# Fitting a helical minibinder to a DUF4240 protein

The starting design is a 66-residue minibinder that lays two helices against a DUF4240 domain-containing protein from Amycolatopsis.

Target sequence: MREHQFWRLVTGRPVAEIGELLRGRSALDIIRFHHHFRRLHLRACRWDVWTAFGLVLGGAGAGQLRDGVSWLILRGRRAYHRALVNPDVLAEFRIDPLEITRSGDLAGLALRLLTPPGRGEVATACGEALAAVLGDAGPHGLPPGERPSLDADTLARCYPRLTARYGLVAEPITVLTAVRTSR

Starting binder: DDEEQEFLLDLRRKLEEAIRKLARRLARAARAVASGGGSSSTVDDLAIAIVIAARLRNAVIREIRR

Predicted structure:
């Protein structure tokens, strides 16, 4: 699976539908899908993008902000790249916080498809081995660089459309922990 | 291309490491069963996990050779 096939697969689809389409694919193709997702997700994990989602969400922790990046990927290639150029363009979208939460299921999709259904030692052993193979092992880091200290005037200047739509949020990024979630 | 080959070689390496780790866990679980202190379902489960990982590793090797 090449990157353009990844974008064709994810654009405008709920995670459950993406999962059904991938279920018919080879295990190697599912891993290629995850490789594209992981690379794109890591690239968009930037302080400016996280701040923009923090304004949308009225303040958010790292888990919700990673879910926001997953939501952005599901908007498609054009929306993704526009937001990376200027995250204030998120003001153009109707963003439902519940849709952001559901979009977070994308991060664990490949692992769920590759891991046998059920419980006990099979699921645990396969899950741990496959997570290491997929590159999801260990804590998920913060965006590179220093966490910004943004006052209200700076937020309004850097995010004029988002602050006009969602208001000034005193602390857009509230809780910072290096936590990896597997769903 | 070169990017795809690097991805496949890295994936093969990760799968071989994962299989080695599972094989060590299987050996420990089998010894526990032989000593009367373990569960045969744990041994069976780890064997299934190894088969899954090995099938994927073999598919990656075939793709590298294309």
């Amino acid at each position: 699976m090449r990157e353009h096939q990844f974008w064709r697969l994810v654009t405008g689809r709920p995670v459950a539908e993406i999962g059904e389409l991938l279920r018919g694919r080879s295990a190697l193709d599912i891993i290629r899908f995850h490789h594209h997702f992981r690379r794109l997700h890591l690239r968009a994990c930037r302080w400016d993008v996280w701040t923009a989602f923090g304004l949308v969400l009225g303040g958010a922790g790292a888990g919700q902000l990673r879910d926001g990046v997953s939501w952005l990927i599901l908007r498609g290639r054009r929306a993704y790249h526009r937001a990376l150029v200027n995250p204030d363009v998120l003001a153009e979208f109707r963003i439902d916080p519940l849709e952001i939460t559901r979009s977070g299921d994308l991060a664990g999709l490949a692992l769920r498809l590759l891991t046998p259904p059920g419980r006990g030692e099979v699921a645990t052993a396969c899950g741990e081995a496959l997570a290491a193979v997929l590159g999801d092992a260990g804590p998920h880091g913060l965006p590179p660089g220093e966490r910004p200290s943004l006052d209200a005037d700076t937020l309004a200047r850097c995010y004029p459309r988002l602050t006009a739509r969602y208001g000034l949020v005193a602390e857009p990024i509230t809780v910072l922990t290096a936590v990896r979630t597997s769903r | 291309d070169d990017e795809e080959q690097e991805f496949l070689l890295d994936l093969r390496r990760k799968l071989e490491e994962a299989i080695r780790k599972l094989a060590r866990r299987l050996a420990r679980a089998a010894r526990a069963v032989a000593s009367g202190g373990g569960s045969s379902s744990t041994v069976d489960d780890l064997a299934i996990a190894i088969v899954i990982a090995a099938r994927l590793r073999n598919a990656v090797i075939r793709e590298i050779r294309r």

The site has two mostly helical sides. The beginning of binder helix 1 and the end of helix 2 meet target L28, I31, R32 and H35. The rest of helix 1 and the beginning of helix 2 follow the target stretch from E121 to V133.

Every structure here is predicted, and every binding outcome is inferred from those models rather than measured. Each candidate makes replacements in the incumbent, the best design so far, and is compared with it.

## The two ends of the interface

Problem: Binder F7 rests against target I31, R32 and H35, while binder L46 touches target E121. What follows from F to Y at position 7 and L to H at position 46?

Solution: Predicted binding is much weaker, and the starting design stays. The model cannot place this candidate reliably, so there are no new contacts to interpret.

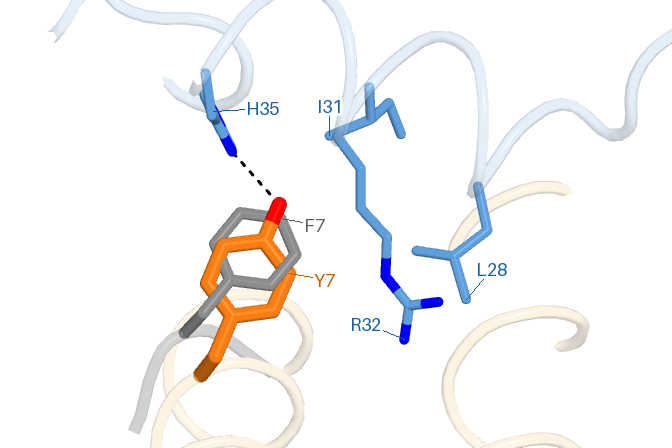
F to Y at position 7, with the old side chain gray, the new one orange, and target L28, I31, R32 and H35 blue. These views use one predicted model apiece and draw its polar contacts as dashes; the text goes by what most predictions agree on, which may be fewer bonds.

Problem: Binder D45 lies against target E121 and V122. What if F to Y at position 7 comes with D to A at position 45?

Solution: Predicted affinity increases, making this the incumbent. Y7 touches target H35, A45 keeps the aspartate's neighbors, and binder S41 and T42 gain hydrogen bonds to target E121, which loses its salt bridge with binder R25. Removing a negative charge beside E121 plausibly helps. Tyrosine's presence here also casts suspicion on H46 in the previous candidate.

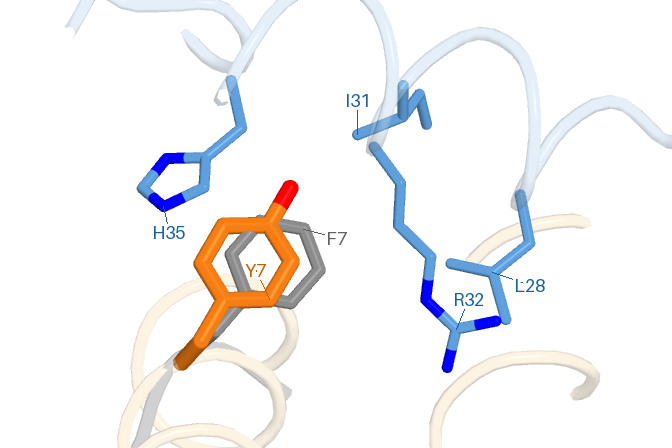
F to Y at position 7, beside target L28, I31, R32 and H35.

## Around target A129 and C126

Problem: Binder L22 covers target A129, and binder S41 hydrogen-bonds to target E121. How do L to R at position 22 and S to K at position 41 fare?

Solution: The pair is computed to be highly unfavorable and is dropped. No dependable pose emerges, though a long, charged arginine seems a poor match for a small nonpolar alanine.

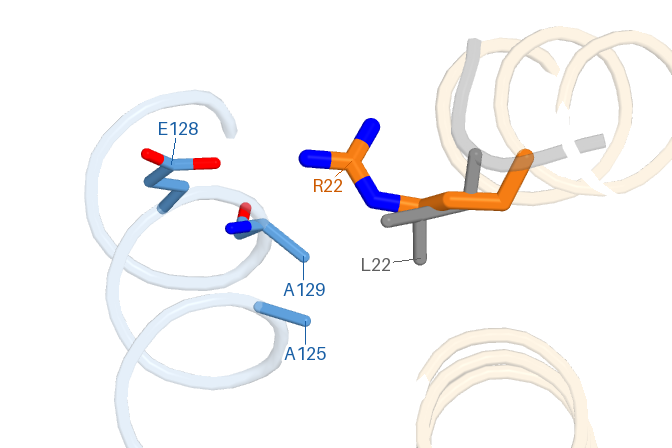
L to R at position 22, near target A125, E128 and A129.

Problem: Binder A18 grazes target A129 and V133, and binder I52 sits against target C126. What comes of A to G at position 18 and I to R at position 52?

Solution: Predicted binding is about the same, so the incumbent stays. G18 only brushes A129, while R52 reaches target P116 and hydrogen-bonds to the backbone of target L114. These new contacts may offset the packing lost at C126.

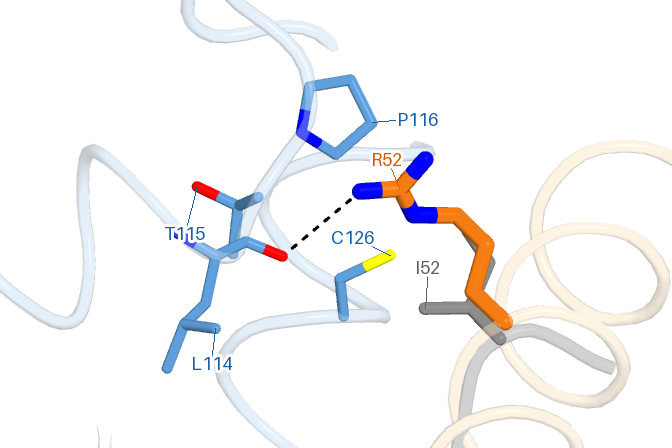
I to R at position 52, with target L114, T115, P116 and C126.

## The face bearing target I31 and H35

Problem: Binder E4 forms a salt bridge with target R32. What does E to F at position 4 do?

Solution: This replacement is predicted to improve binding and is carried forward. F4 spreads across target I31, R32 and H35. Nearby, binder E3 gains a salt bridge to target R39, and Y7 reaches target R38. The credit belongs to this lone replacement, probably because a ring can cover isoleucine, histidine and the hydrocarbon part of arginine together.

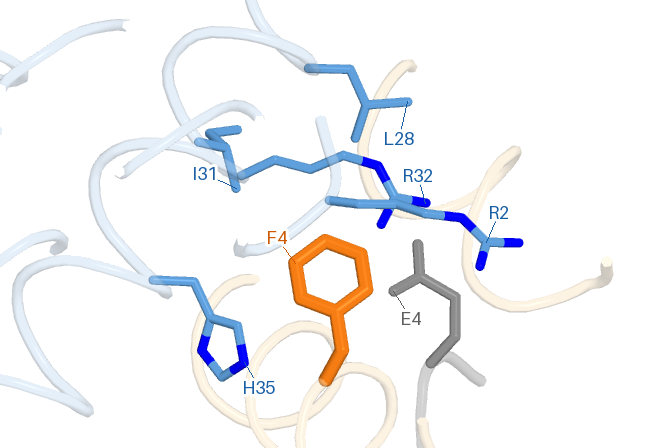
E to F at position 4, among target R2, L28, I31, R32 and H35.

Problem: Binder Y7 contacts target H35 and R38, while binder E63 touches target L28 and pairs with R32. What about Y to H at position 7 with E to W at position 63?

Solution: This candidate is expected to be a far weaker binder and is set aside. H7 retains only H35, and W63 lies on target A27, L28 and I31. The added nonpolar contact apparently cannot repay losing the salt bridge and the R38 contact.

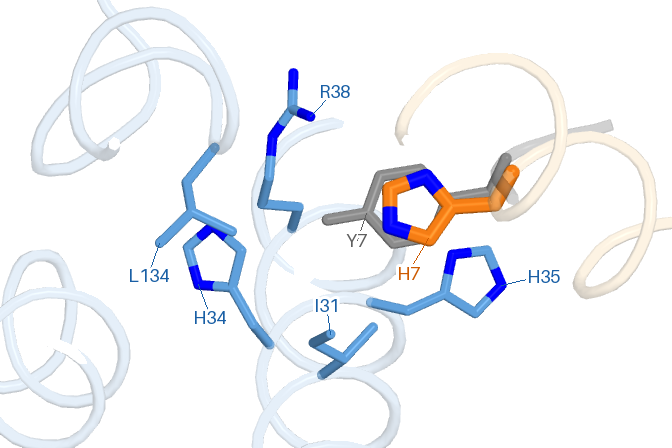
Y to H at position 7, with target I31, H34, H35, R38 and L134.

## Along the target helix toward V133

Problem: Binder L22 meets target A129, and binder R25 forms a salt bridge with target E128. What happens with L to I at position 22 and R to K at position 25?

Solution: Predicted affinity decreases sharply, and the incumbent holds. Both new residues keep the old partners, although binder Y7 loses target R38. The contacts do not explain so large a drop.

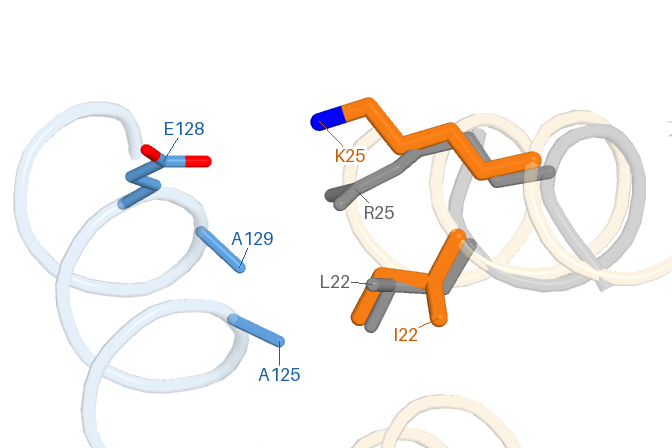
L to I at position 22 and R to K at position 25, opposite target A125, E128 and A129.

Problem: With binder L22 on target A129 and binder L56 on target I31, what is the effect of L to M at position 22 and L to F at position 56?

Solution: Together they are predicted to impair binding greatly, so neither is kept. M22 stays on A129, while F56 trades I31 for target A27, L114 and L130. The ring may be too bulky, or flexible methionine may fit less well than leucine.

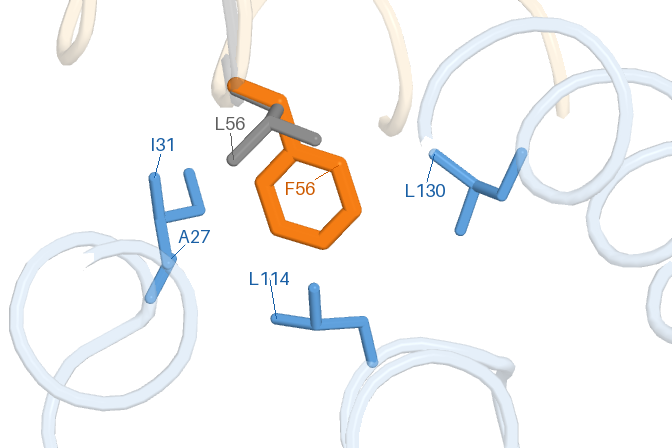
L to F at position 56, amid target A27, I31, L114 and L130.

Problem: Binder F4 covers target I31, R32 and H35, whereas binder A18 just skims target A129 and V133. Where do F to S at position 4 and A to I at position 18 lead?

Solution: Predicted binding is far weaker, leaving the incumbent in place. I18 engages target A129, A132 and V133, but S4 merely grazes target R2. The pose shifts, and the contacts with target R38 and R39 disappear. Losing the ring is a likely cause, given its earlier benefit, though the larger I18 could also displace the helix.

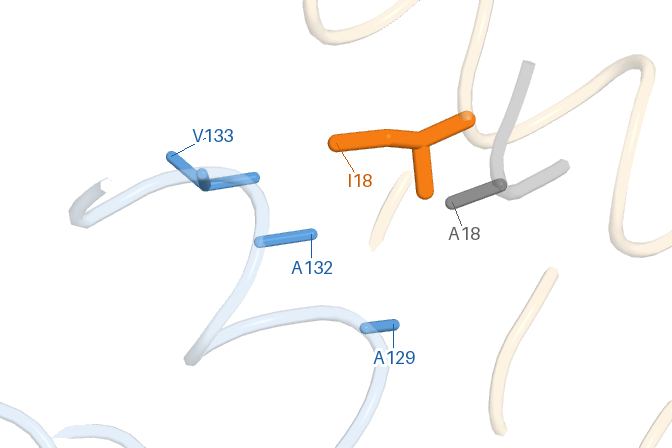
A to I at position 18, facing target A129, A132 and V133.

Problem: Binder L15 touches target V133, and binder I48 touches target V122. How does the design respond to L to E at position 15 and I to V at position 48?

Solution: The change is computed to be strongly unfavorable and is discarded. Both positions keep their partners, but contacts with target R38, P116 and A129 are lost elsewhere. A carboxylate against valine is probably costly, and the shorter V48 may loosen the fit.

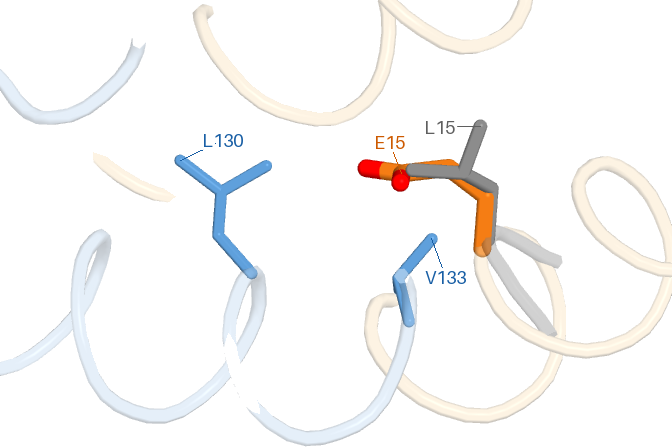
L to E at position 15, near target L130 and V133.

Problem: Binder L15 leans on target V133, while binder A59 has no consistent partner. What results from L to F at position 15 and A to I at position 59?

Solution: The candidate is expected to be a stronger binder and becomes the incumbent. F15 spans target L130 and V133, and I59 reaches target L28. Binder L56 moves from target I31 to L130, and binder L11 also leaves I31. Both larger side chains plausibly fill nonpolar space, but their contributions cannot be separated.

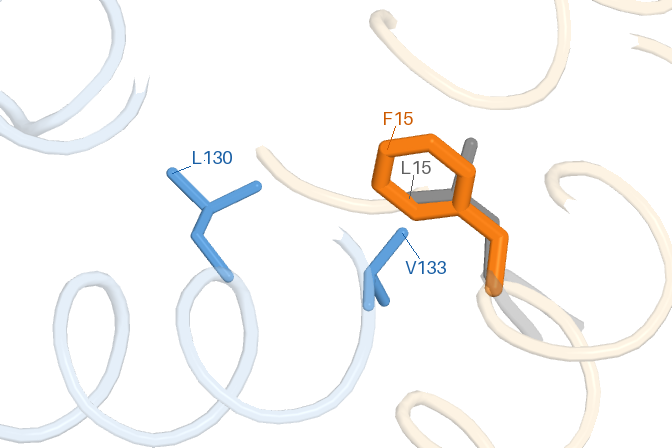
L to F at position 15, near target L130 and V133.

## The polar edges and the nonpolar middle

Problem: Binder Y7 lies along target H35 and R38, and binder A45 sits by target E121 and V122. What do Y to L at position 7 and A to K at position 45 bring?

Solution: Predicted affinity decreases steeply, and the incumbent remains. The model finds no trustworthy arrangement. Lysine might complement E121 in charge yet lack room, or the missing aromatic ring might be responsible.

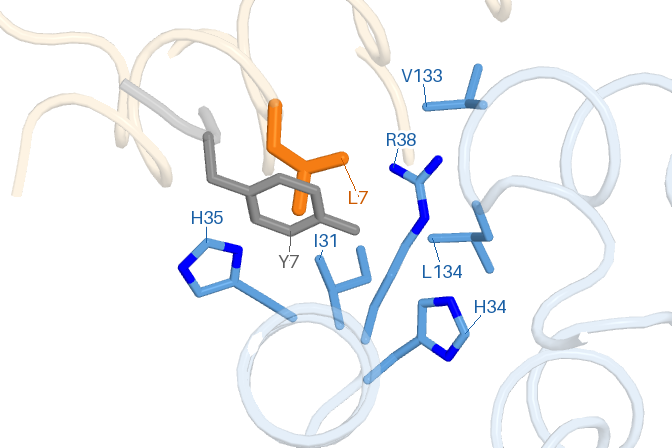
Y to L at position 7, with target I31, H34, H35, R38, V133 and L134.

Problem: Binder F15 covers target L130 and V133, and binder I59 meets target L28. How do F to N at position 15 and I to M at position 59 compare?

Solution: They are predicted to impair binding severely and are not retained. M59 touches target A27 and L28, but N15 holds only V133, and binder L56 also loses L130. A smaller, polar residue likely leaves this hydrophobic patch poorly covered.

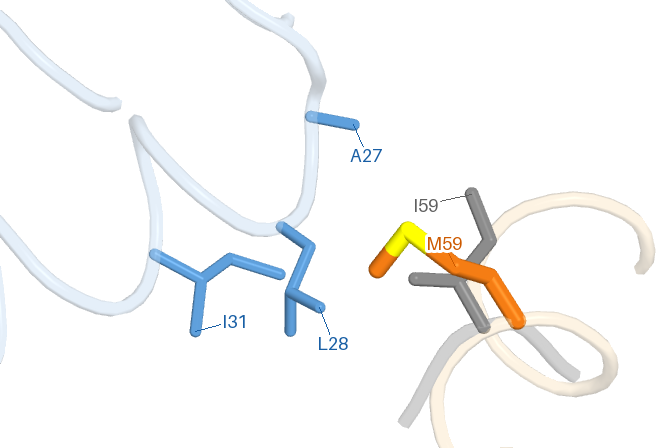
I to M at position 59, beside target A27, L28 and I31.

Problem: Binder E3 makes a salt bridge with target R39, and binder S41 hydrogen-bonds to target E121. What follows E to A at position 3 and S to A at position 41?

Solution: Predicted affinity is essentially unchanged, and the incumbent is kept. Each alanine makes only glancing contact with the old partner. These polar links may add little because water competes for them.

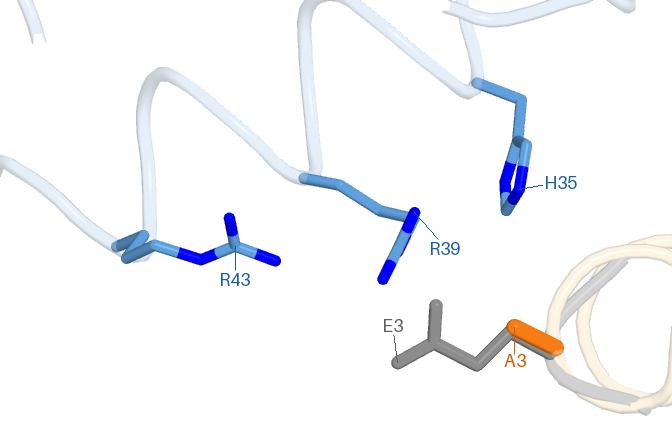
E to A at position 3, with target H35, R39 and R43.

Problem: Binder E3 pairs with target R39, and binder F15 rests on target L130 and V133. What happens with E to V at position 3 and F to Y at position 15?

Solution: Predicted binding is much weaker, so neither replacement is adopted. V3 lies against R39, and Y15 keeps both neighbors. Since position 3 appeared to tolerate alanine, tyrosine's hydroxyl in a nonpolar patch is the likelier cause, although valine is not ruled out.

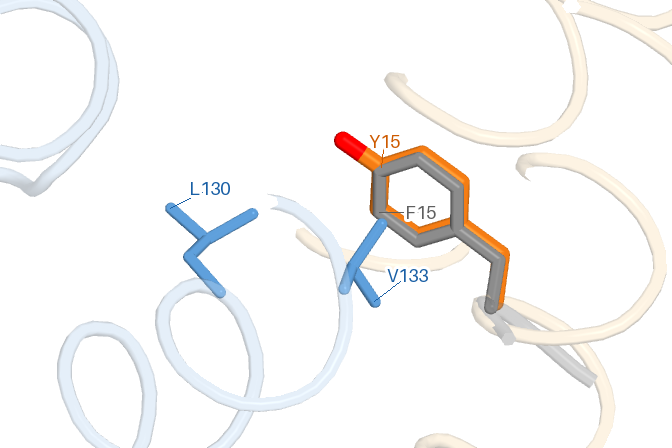
F to Y at position 15, near target L130 and V133.

## The whole interface

The best design carries E to F at position 4, F to Y at position 7, L to F at position 15, D to A at position 45 and A to I at position 59. Its predicted binding is much stronger than the starting design's, and its interface is modelled with confidence.

Final binder: DDEFQEYLLDLRRKFEEAIRKLARRLARAARAVASGGGSSSTVDALAIAIVIAARLRNIVIREIRR

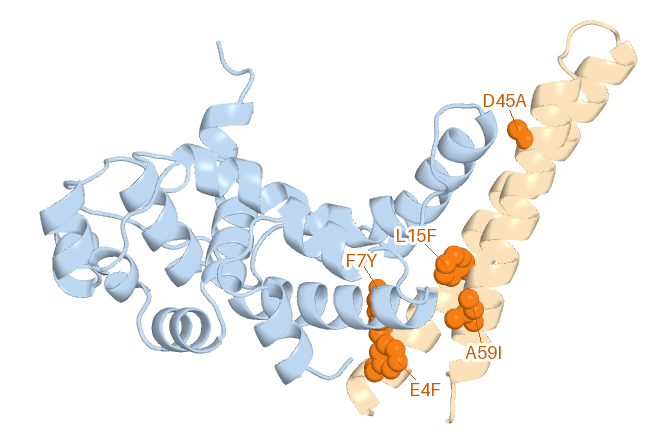
The final complex, with the target pale blue, the binder pale orange and side chains that differ from the start as orange spheres.

## What this target wants

The predictions favor aromatic rings along binder helix 1: F4 over target I31, R32 and H35, Y7 against H35 and R38, and F15 on L130 and V133. Only F4's benefit is shown in isolation. On helix 2, they favor small, uncharged A45 beside target E121 and V122, and nonpolar I59 against target L28.

Binder L22, L46, I48 and L56 look worth preserving, as do the salt bridges from binder R25 to target E128 and binder E63 to target R32, though this evidence comes from paired replacements. The polar links from binder E3 and S41 seem more dispensable.

The predictions argue against polar or charged groups at position 15, a charge at position 45, and giving up the large rings at positions 4 and 7. Even conservative replacements deserve caution at position 22, where every candidate lacking leucine is expected to bind far more weakly.